Mutating a minibinder against a Deinococcus hopiensis protein

The target is a PEGA domain-containing protein from Deinococcus hopiensis.

Target sequence: MGSMKRFGLLVLATTLLASCSTTPTPAMHSLTVTIADITQAMPVLVWNATRDEVVFDGSIAGSKVFANLPANEEYVVLARFSPGYSTVPASQKISLTGDKTITLVYAVPVPGETNR

Starting binder sequence: NKGERLLRILGFKSAEEFFEYLKEMKAEIEEKYKNGELSEEEYLAEMSKYIHDHMIYEDIMEMLQ

This is the structural model for those sequences.
Amino acid sequence: MGSMKRFGLLVLATTLLASCSTTPTPAMHSLTVTIADITQAMPVLVWNATRDEVVFDGSIAGSKVFANLPANEEYVVLARFSPGYSTVPASQKISLTGDKTITLVYAVPVPGETNR
Amino acid sequence: NKGERLLRILGFKSAEEFFEYLKEMKAEIEEKYKNGELSEEEYLAEMSKYIHDHMIYEDIMEMLQ
């Protein structure tokens, strides 16, 4: 004589869900730096002036995208000198209010010295 | 101050140090050209560096205000 008793155990589901968030989603945008009119890699500094953070200090050929940058902050894109190439202006400032492209337009104004 | 921080990133202790660097570079280039030590082509090449760095200096001076 066996009877099975089923206990309806009320499982207190402890919600593992985080509390509702009212924090605004952080705005992030991309910055694209494009080297125009030449194919060589050019030395570029990208600096977040608001945070005092160097985003990039190196060489860019063609185009480089810096993704997930804090929005609405001031960025400086500065061309370092490269012999035999010029760009005007040497630096540009922007507020990253959306996805932005900064284009560095280069010329070869003086033949010769870069052959050294 | 943003101007001071950018100066440090570029390797200068102060705006005065950057200005003296520019002044000495230009003076040396002009002296070499006057003395016949540079061709016109070499002079223009060296002056392009001076012009480039001077544009950066002007941007820094604006940031220092």

Every structure and binding effect described here is a computational prediction rather than a measurement.

The first trial changes the binder's leucine 6 to tryptophan and glutamate 41 to tyrosine. Leu6, in helix 1, packs against the target's Trp47 and Leu78, while Glu41, in helix 3, only grazes its Val110 and Pro111. Does this raise, lower or preserve predicted binding? It lowers it sharply. No reliable pose emerges, perhaps because the leucine's site cannot take a double ring, though either mutation could be responsible.

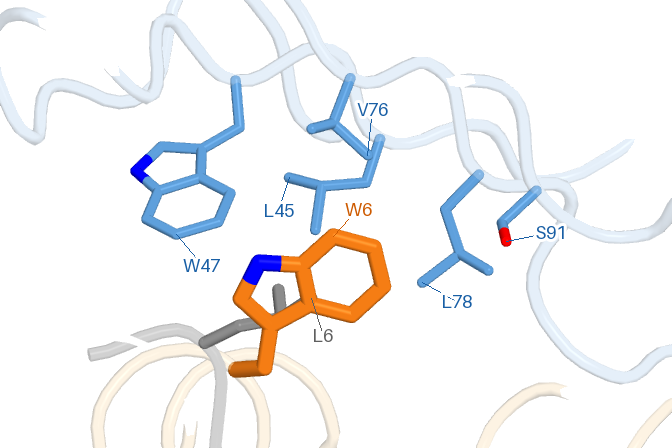
Leucine 6 to tryptophan near the target's Trp47 and Leu78, with the old side chain gray, the new one orange and target residues blue. In every panel, a dashed line is a polar contact in that particular model; some don't hold up in repeat predictions, and the text doesn't count them.

Next, arginine 5 goes to lysine and lysine 49 to glutamate. Arg5 rests on the target's Trp47, forms a salt bridge with Asp52 and hydrogen bonds to the backbone of Ala49. Lys49 lies against the target's Phe81. Do these mutations weaken the interaction? No, it is predicted to tighten, and this becomes the working design. Glu49 keeps the Phe81 contact, but the pose shifts. The binder's Lys2 loses its contacts, while Glu4, Lys5 and Leu6 all make backbone hydrogen bonds to the target's Asp52. Exposed amides at the start of a helix suit an aspartate, so this capping may outweigh the lost salt bridges.

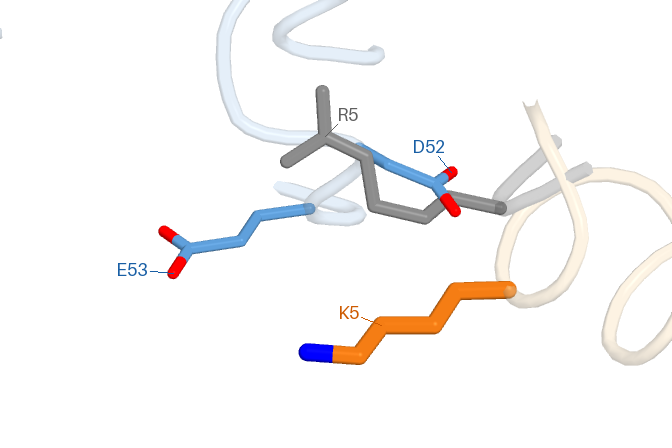
Arginine 5 to lysine beside the target's Asp52 and Glu53, with the old binder overlaid on the new pose.

Now leucine 6 becomes arginine and glutamate 49 becomes aspartate. Leu6 currently sits on the target's Leu45 and Trp47, and Glu49 on its Phe81. Would you expect a stronger or weaker grip? Far weaker, by prediction, with no convincing pose. A charge on that hydrophobic patch is probably costly, and aspartate also favors helices less than glutamate does.

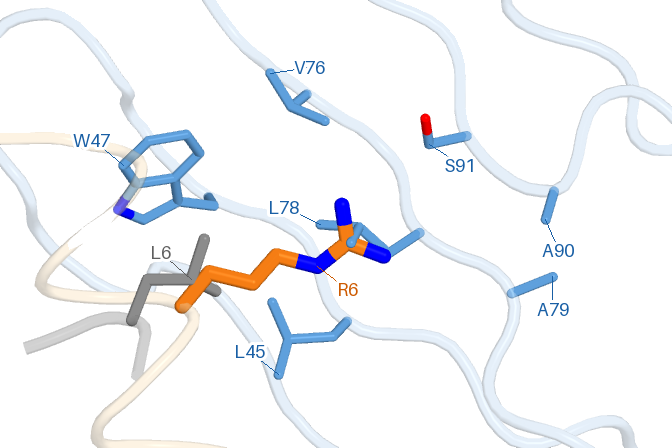
Leucine 6 to arginine, overlaid on the earlier pose near the target's Leu45, Trp47 and Leu78.

Another trial takes leucine 6 to tyrosine and isoleucine 60 to tyrosine. Leu6 touches the target's Leu45, Trp47 and Asp52, whereas Ile60 has no stable contact. Does this compromise binding relative to the working design? Yes, the predicted loss is large. The binder moves, neither tyrosine holds on to the target, and helix 3 loses some packing against the target's Ala79 and Ala90. The rings may be too bulky for the original fit.

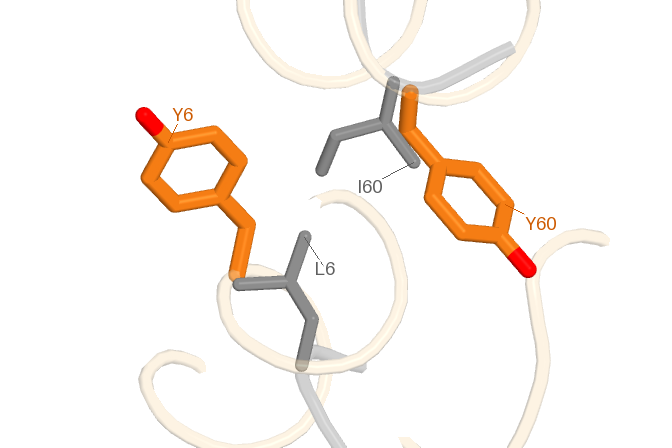
Leucine 6 to tyrosine and isoleucine 60 to tyrosine, with no target residue near enough to draw.

Consider lysine 5 to glutamate with isoleucine 56 to leucine. Lys5 lies against the target's Asp52, and Ile56 against its Leu78 and Ala90. Does predicted binding rise, fall or hold? It falls steeply, and the binder finds no dependable pose. Repulsion between Glu5 and the target's Asp52 is a likelier cause than the mild swap at 56.

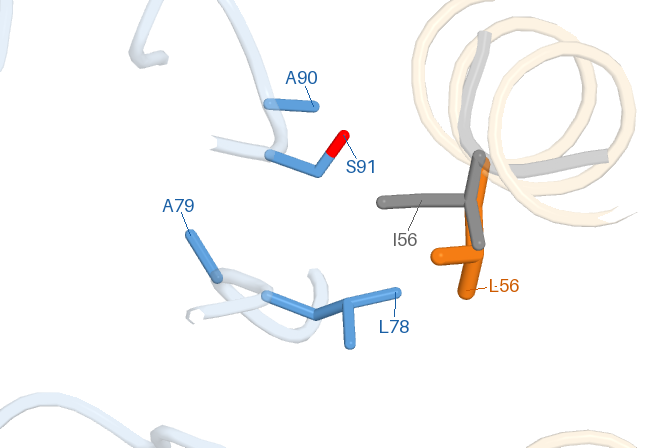
Isoleucine 56 to leucine, overlaid on the earlier pose near the target's Leu78 and Ala90.

The following trial changes phenylalanine 18 to methionine and methionine 63 to phenylalanine. Phe18, in helix 2, has no lasting target contact, and Met63, near the end of helix 3, touches the target's Val76 and Lys93. Is the interaction weakened? No, it tightens in the model, and both mutations join the working design. Met18 stays off the interface, while Phe63 adds the target's Trp47 and Ser91 to the earlier contacts. Its flat ring probably covers this strand surface better, although an indirect effect of Met18 is possible.

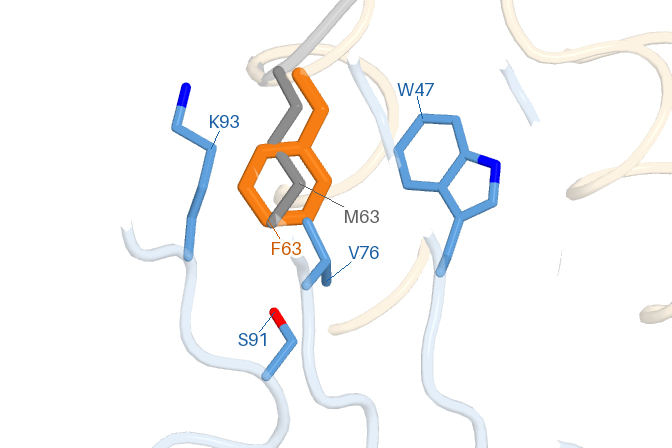
Methionine 63 to phenylalanine among the target's Trp47, Val76, Ser91 and Lys93.

Take glutamate 49 to arginine and histidine 52 to glutamine. Glu49 leans on the target's Phe81. His52 hydrogen bonds to the backbone of the target's Ala79 and Phe81, packing against both and against Arg80 and Ala90. What do you expect of the grip? It is predicted to weaken greatly, leaving no trustworthy pose. Glutamine can hydrogen bond too, but may not reproduce the geometry of the histidine ring. Arg49 could share the blame.

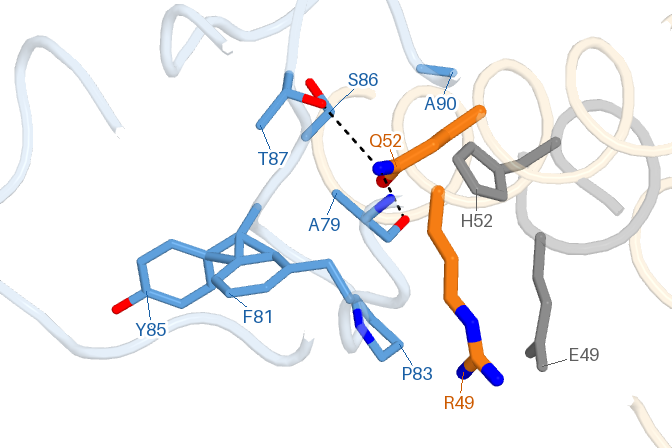
Histidine 52 to glutamine and glutamate 49 to arginine near the target's Ala79, Phe81 and Ala90.

Then lysine 5 returns to arginine and isoleucine 9 becomes leucine. Lys5 engages the target's Asp52, while Ile9 touches its Leu45, Val54 and Asp57 and makes a backbone hydrogen bond to Arg80. Is binding compromised? Yes, severely, the prediction says. Arg5 still touches Asp52 and Leu9 still reaches Leu45 and Val54, but both backbone hydrogen bonds and the Asp57 contact disappear. Even conservative swaps seem able to unseat helix 1.

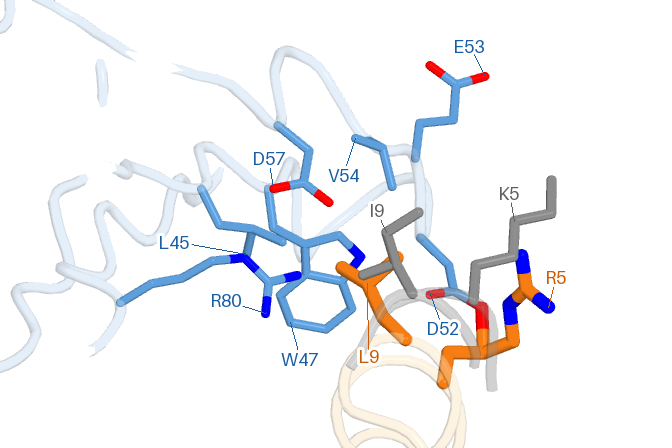
Isoleucine 9 to leucine and lysine 5 to arginine near the target's Leu45, Asp52, Val54 and Arg80.

In helix 3, aspartate 53 goes to leucine, aspartate 59 to threonine and phenylalanine 63 to leucine. Asp53 brushes the target's Phe81, Asp59 hydrogen bonds to its Ser91, and Phe63 covers the patch around its Trp47 and Val76. Is predicted binding raised, lowered or preserved? It is lowered a great deal. Thr59 keeps the hydrogen bond, but Leu53 makes no firm contact and Leu63 only skims the patch. Helix 1 also loses its backbone bonds to the target's Asp52. A new salt bridge from Glu62 to the target's Lys93 apparently cannot compensate.

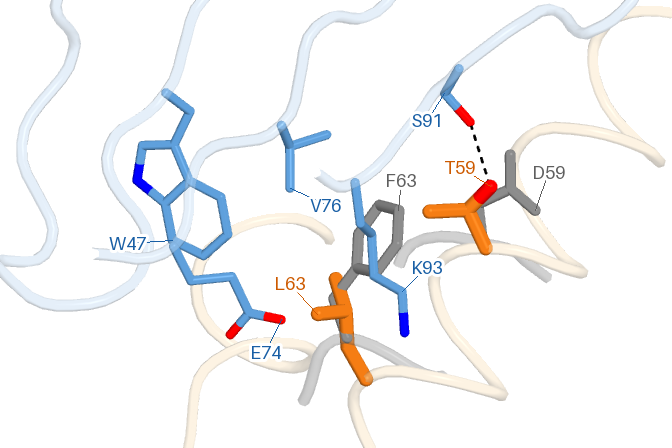
Phenylalanine 63 to leucine and aspartate 59 to threonine near the target's Trp47, Val76, Ser91 and Lys93.

Suppose glutamate 49 becomes alanine and phenylalanine 63 becomes tryptophan. The first touches the target's Phe81, the second its Trp47, Val76, Ser91 and Lys93. Does the interaction weaken? Yes, the computed interaction is much weaker. Both new residues touch the same partners as before, so the contacts do not explain the drop.

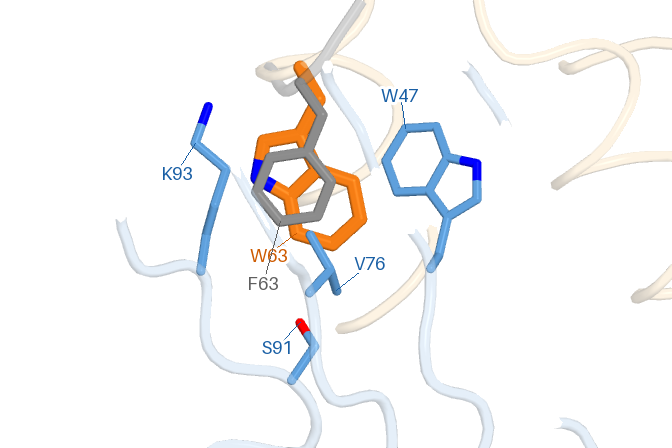
Phenylalanine 63 to tryptophan among the target's Trp47, Val76, Ser91 and Lys93.

At the binder's other end, asparagine 1 goes to tyrosine and leucine 10 to asparagine. Asn1 only grazes the target's Asp52, and Leu10 its Arg80. Will the grip strengthen or weaken? The modelled grip weakens drastically, and no pose is credible. Such faint contacts explain little, but asparagine is polar and a poor helix former, so it may destabilize helix 1.

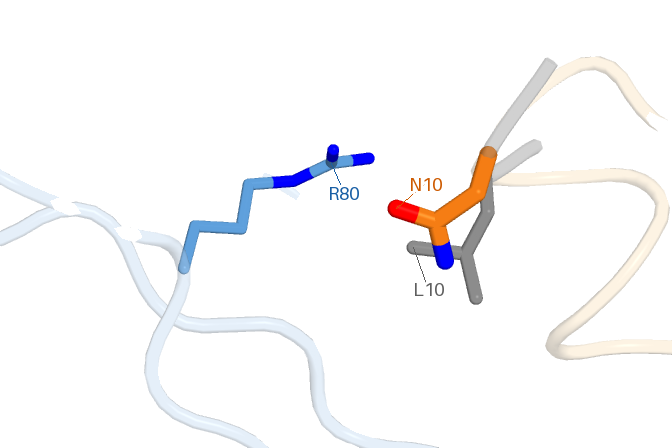
Leucine 10 to asparagine, overlaid on the earlier pose beside the target's Arg80.

Now try leucine 6 to alanine and glutamate 49 to tyrosine. Leu6 rests on the target's Leu45 and Trp47, and Glu49 on its Phe81. Does the pair compromise binding? Yes, the prediction is far worse, without a settled pose. Alanine probably leaves the hydrophobic patch uncovered. Larger, charged and smaller replacements for Leu6 have all lost, though always alongside another mutation.

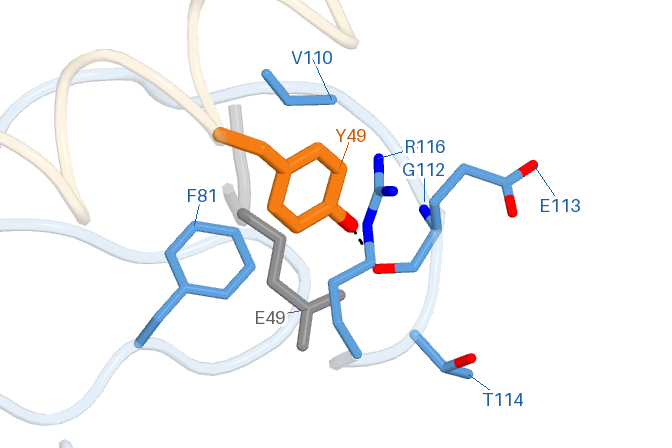
Glutamate 49 to tyrosine near the target's Phe81, Val110 and Arg116.

Next come glutamate 42 to tryptophan and glutamate 49 to tryptophan. Glu42 has no consistent target contact, and Glu49 touches the target's Phe81. Where does predicted binding go? Down, by a wide margin. Trp49 stays on Phe81 and Trp42 reaches Thr114 and Arg116 in the target's tail, but the pose shifts and helix 1 loses its backbone bonds to Asp52. The added contacts seem a poor trade for that anchor.

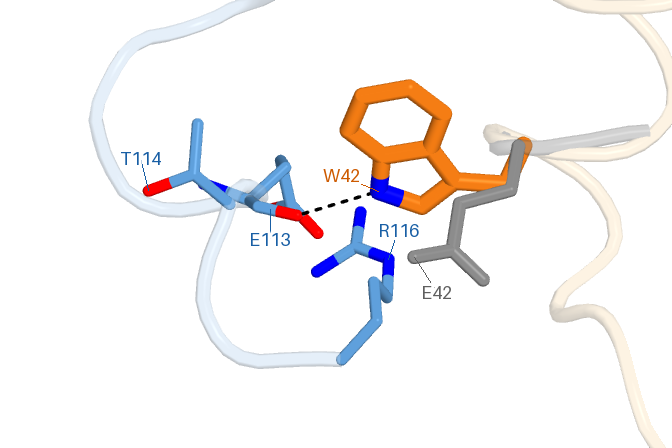
Glutamate 42 to tryptophan near the target's Glu113, Thr114 and Arg116, with the old binder overlaid on the new pose.

Another pair is methionine 55 to proline and phenylalanine 63 to methionine. Met55 packs against the target's Ala90, and Phe63 spans its Trp47, Val76, Ser91 and Lys93. Does this loosen the interaction? Yes, it is predicted to be weaker. Pro55 loses its contact, Met63 keeps only Val76 and Lys93, and Ile56 leaves the target's Leu78, although Leu64 picks up Trp47. Proline likely distorts helix 3, adding to the cost of losing the ring.

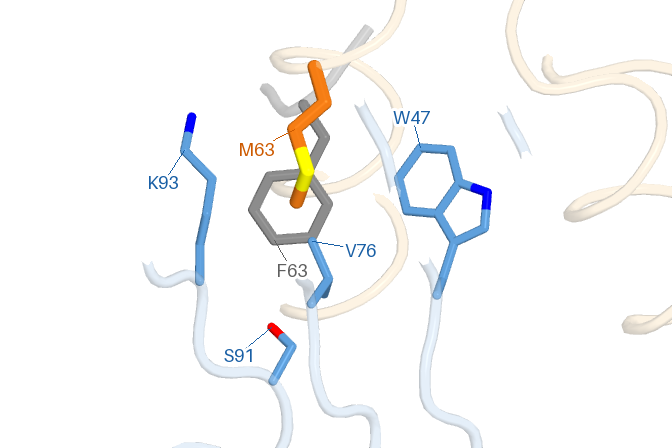
Phenylalanine 63 to methionine among the target's Trp47, Val76, Ser91 and Lys93.

Then isoleucine 9 goes to alanine, serine 48 to alanine and isoleucine 56 to leucine. Ile9 contacts the target's Leu45, Val54, Asp57 and Arg80, Ser48 brushes its Phe81, and Ile56 sits on its Leu78 and Ala90. Would you expect the grip to weaken or strengthen? It strengthens in the prediction, and all three mutations enter the working design. Ala9 keeps only the backbone bond to Arg80, Ala48 settles against Phe81, and Leu56 retains both partners. The binder's Leu10, Ile60 and Leu64 gain contacts with the target's Leu45, Leu78 and Trp47, respectively. A smaller residue at 9 may let the helices sit closer, though no mutation is tested alone. Leu56 is evidently tolerated here, which supports suspecting Glu5 earlier.

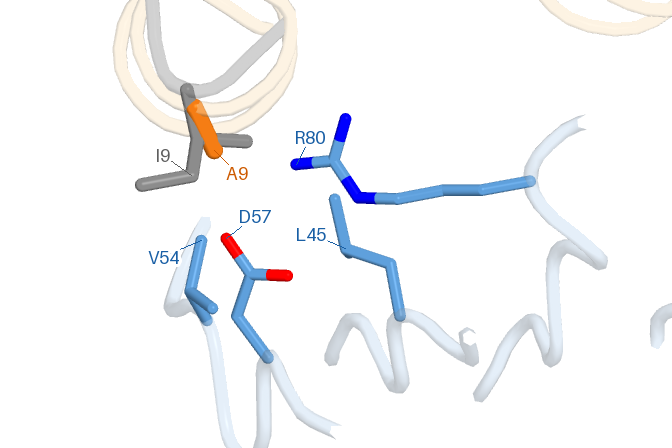
Isoleucine 9 to alanine near the target's Leu45, Val54, Asp57 and Arg80.

Consider lysine 5 to arginine, alanine 48 to tryptophan and leucine 56 to lysine. Lys5 touches the target's Asp52, Ala48 its Phe81, and Leu56 its Leu78 and Ala90. Is binding compromised relative to the working design? Yes, heavily, with no reliable predicted pose, so the mutations are dropped. Lys56 probably puts a charge on a nonpolar surface, Trp48 may crowd Phe81, and Arg5 has already appeared in one losing trial.

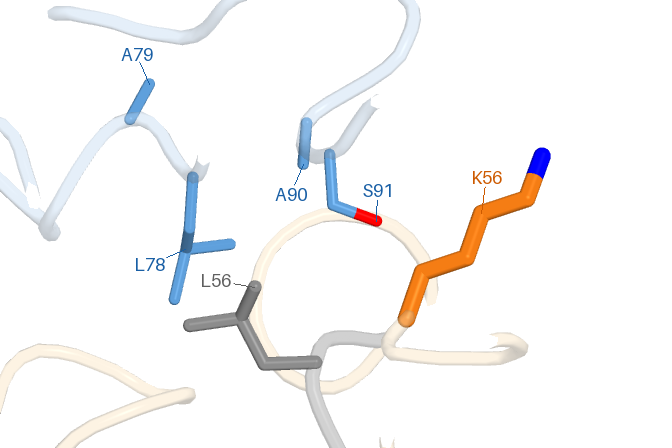
Leucine 56 to lysine near the target's Leu78, Ala79, Ala90 and Ser91.

The best design overall carries Lys5, Ala9, Met18, Ala48, Glu49, Leu56 and Phe63. It is predicted to bind far better than the starting binder, and its interface is modelled with confidence.

Final binder sequence: NKGEKLLRALGFKSAEEMFEYLKEMKAEIEEKYKNGELSEEEYLAEMAEYIHDHMLYEDIMEFLQ

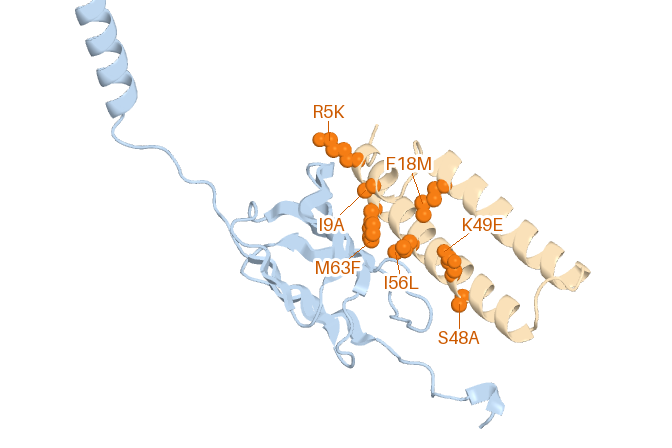
The final complex, with the target pale blue, the binder pale orange and side chains that differ from the start as orange spheres.

The predictions favor a binder that covers the target's Leu45, Trp47, Val76 and Leu78 with well-fitted hydrophobic side chains: leucine at binder positions 6, 10, 56 and 64, isoleucine at 60 and phenylalanine at 63. Polar anchors surround this patch. The start of helix 1, with lysine at 5, offers its backbone to the target's Asp52, and a small alanine at 9 keeps a backbone bond to Arg80. The binder's His52 bonds to the backbone of the target's Ala79 and Phe81, Asp59 bonds to Ser91, and Ala48 and Glu49 lie against Phe81.

Because mutations come in groups, the warnings are inferences. The predictions disfavor replacing the binder's Leu6, His52 or Phe63, placing an acid at 5 or a charge at 56, putting proline in helix 3, and adding bulky rings that gain peripheral contacts while pulling helix 1 from its anchor on the target's Asp52.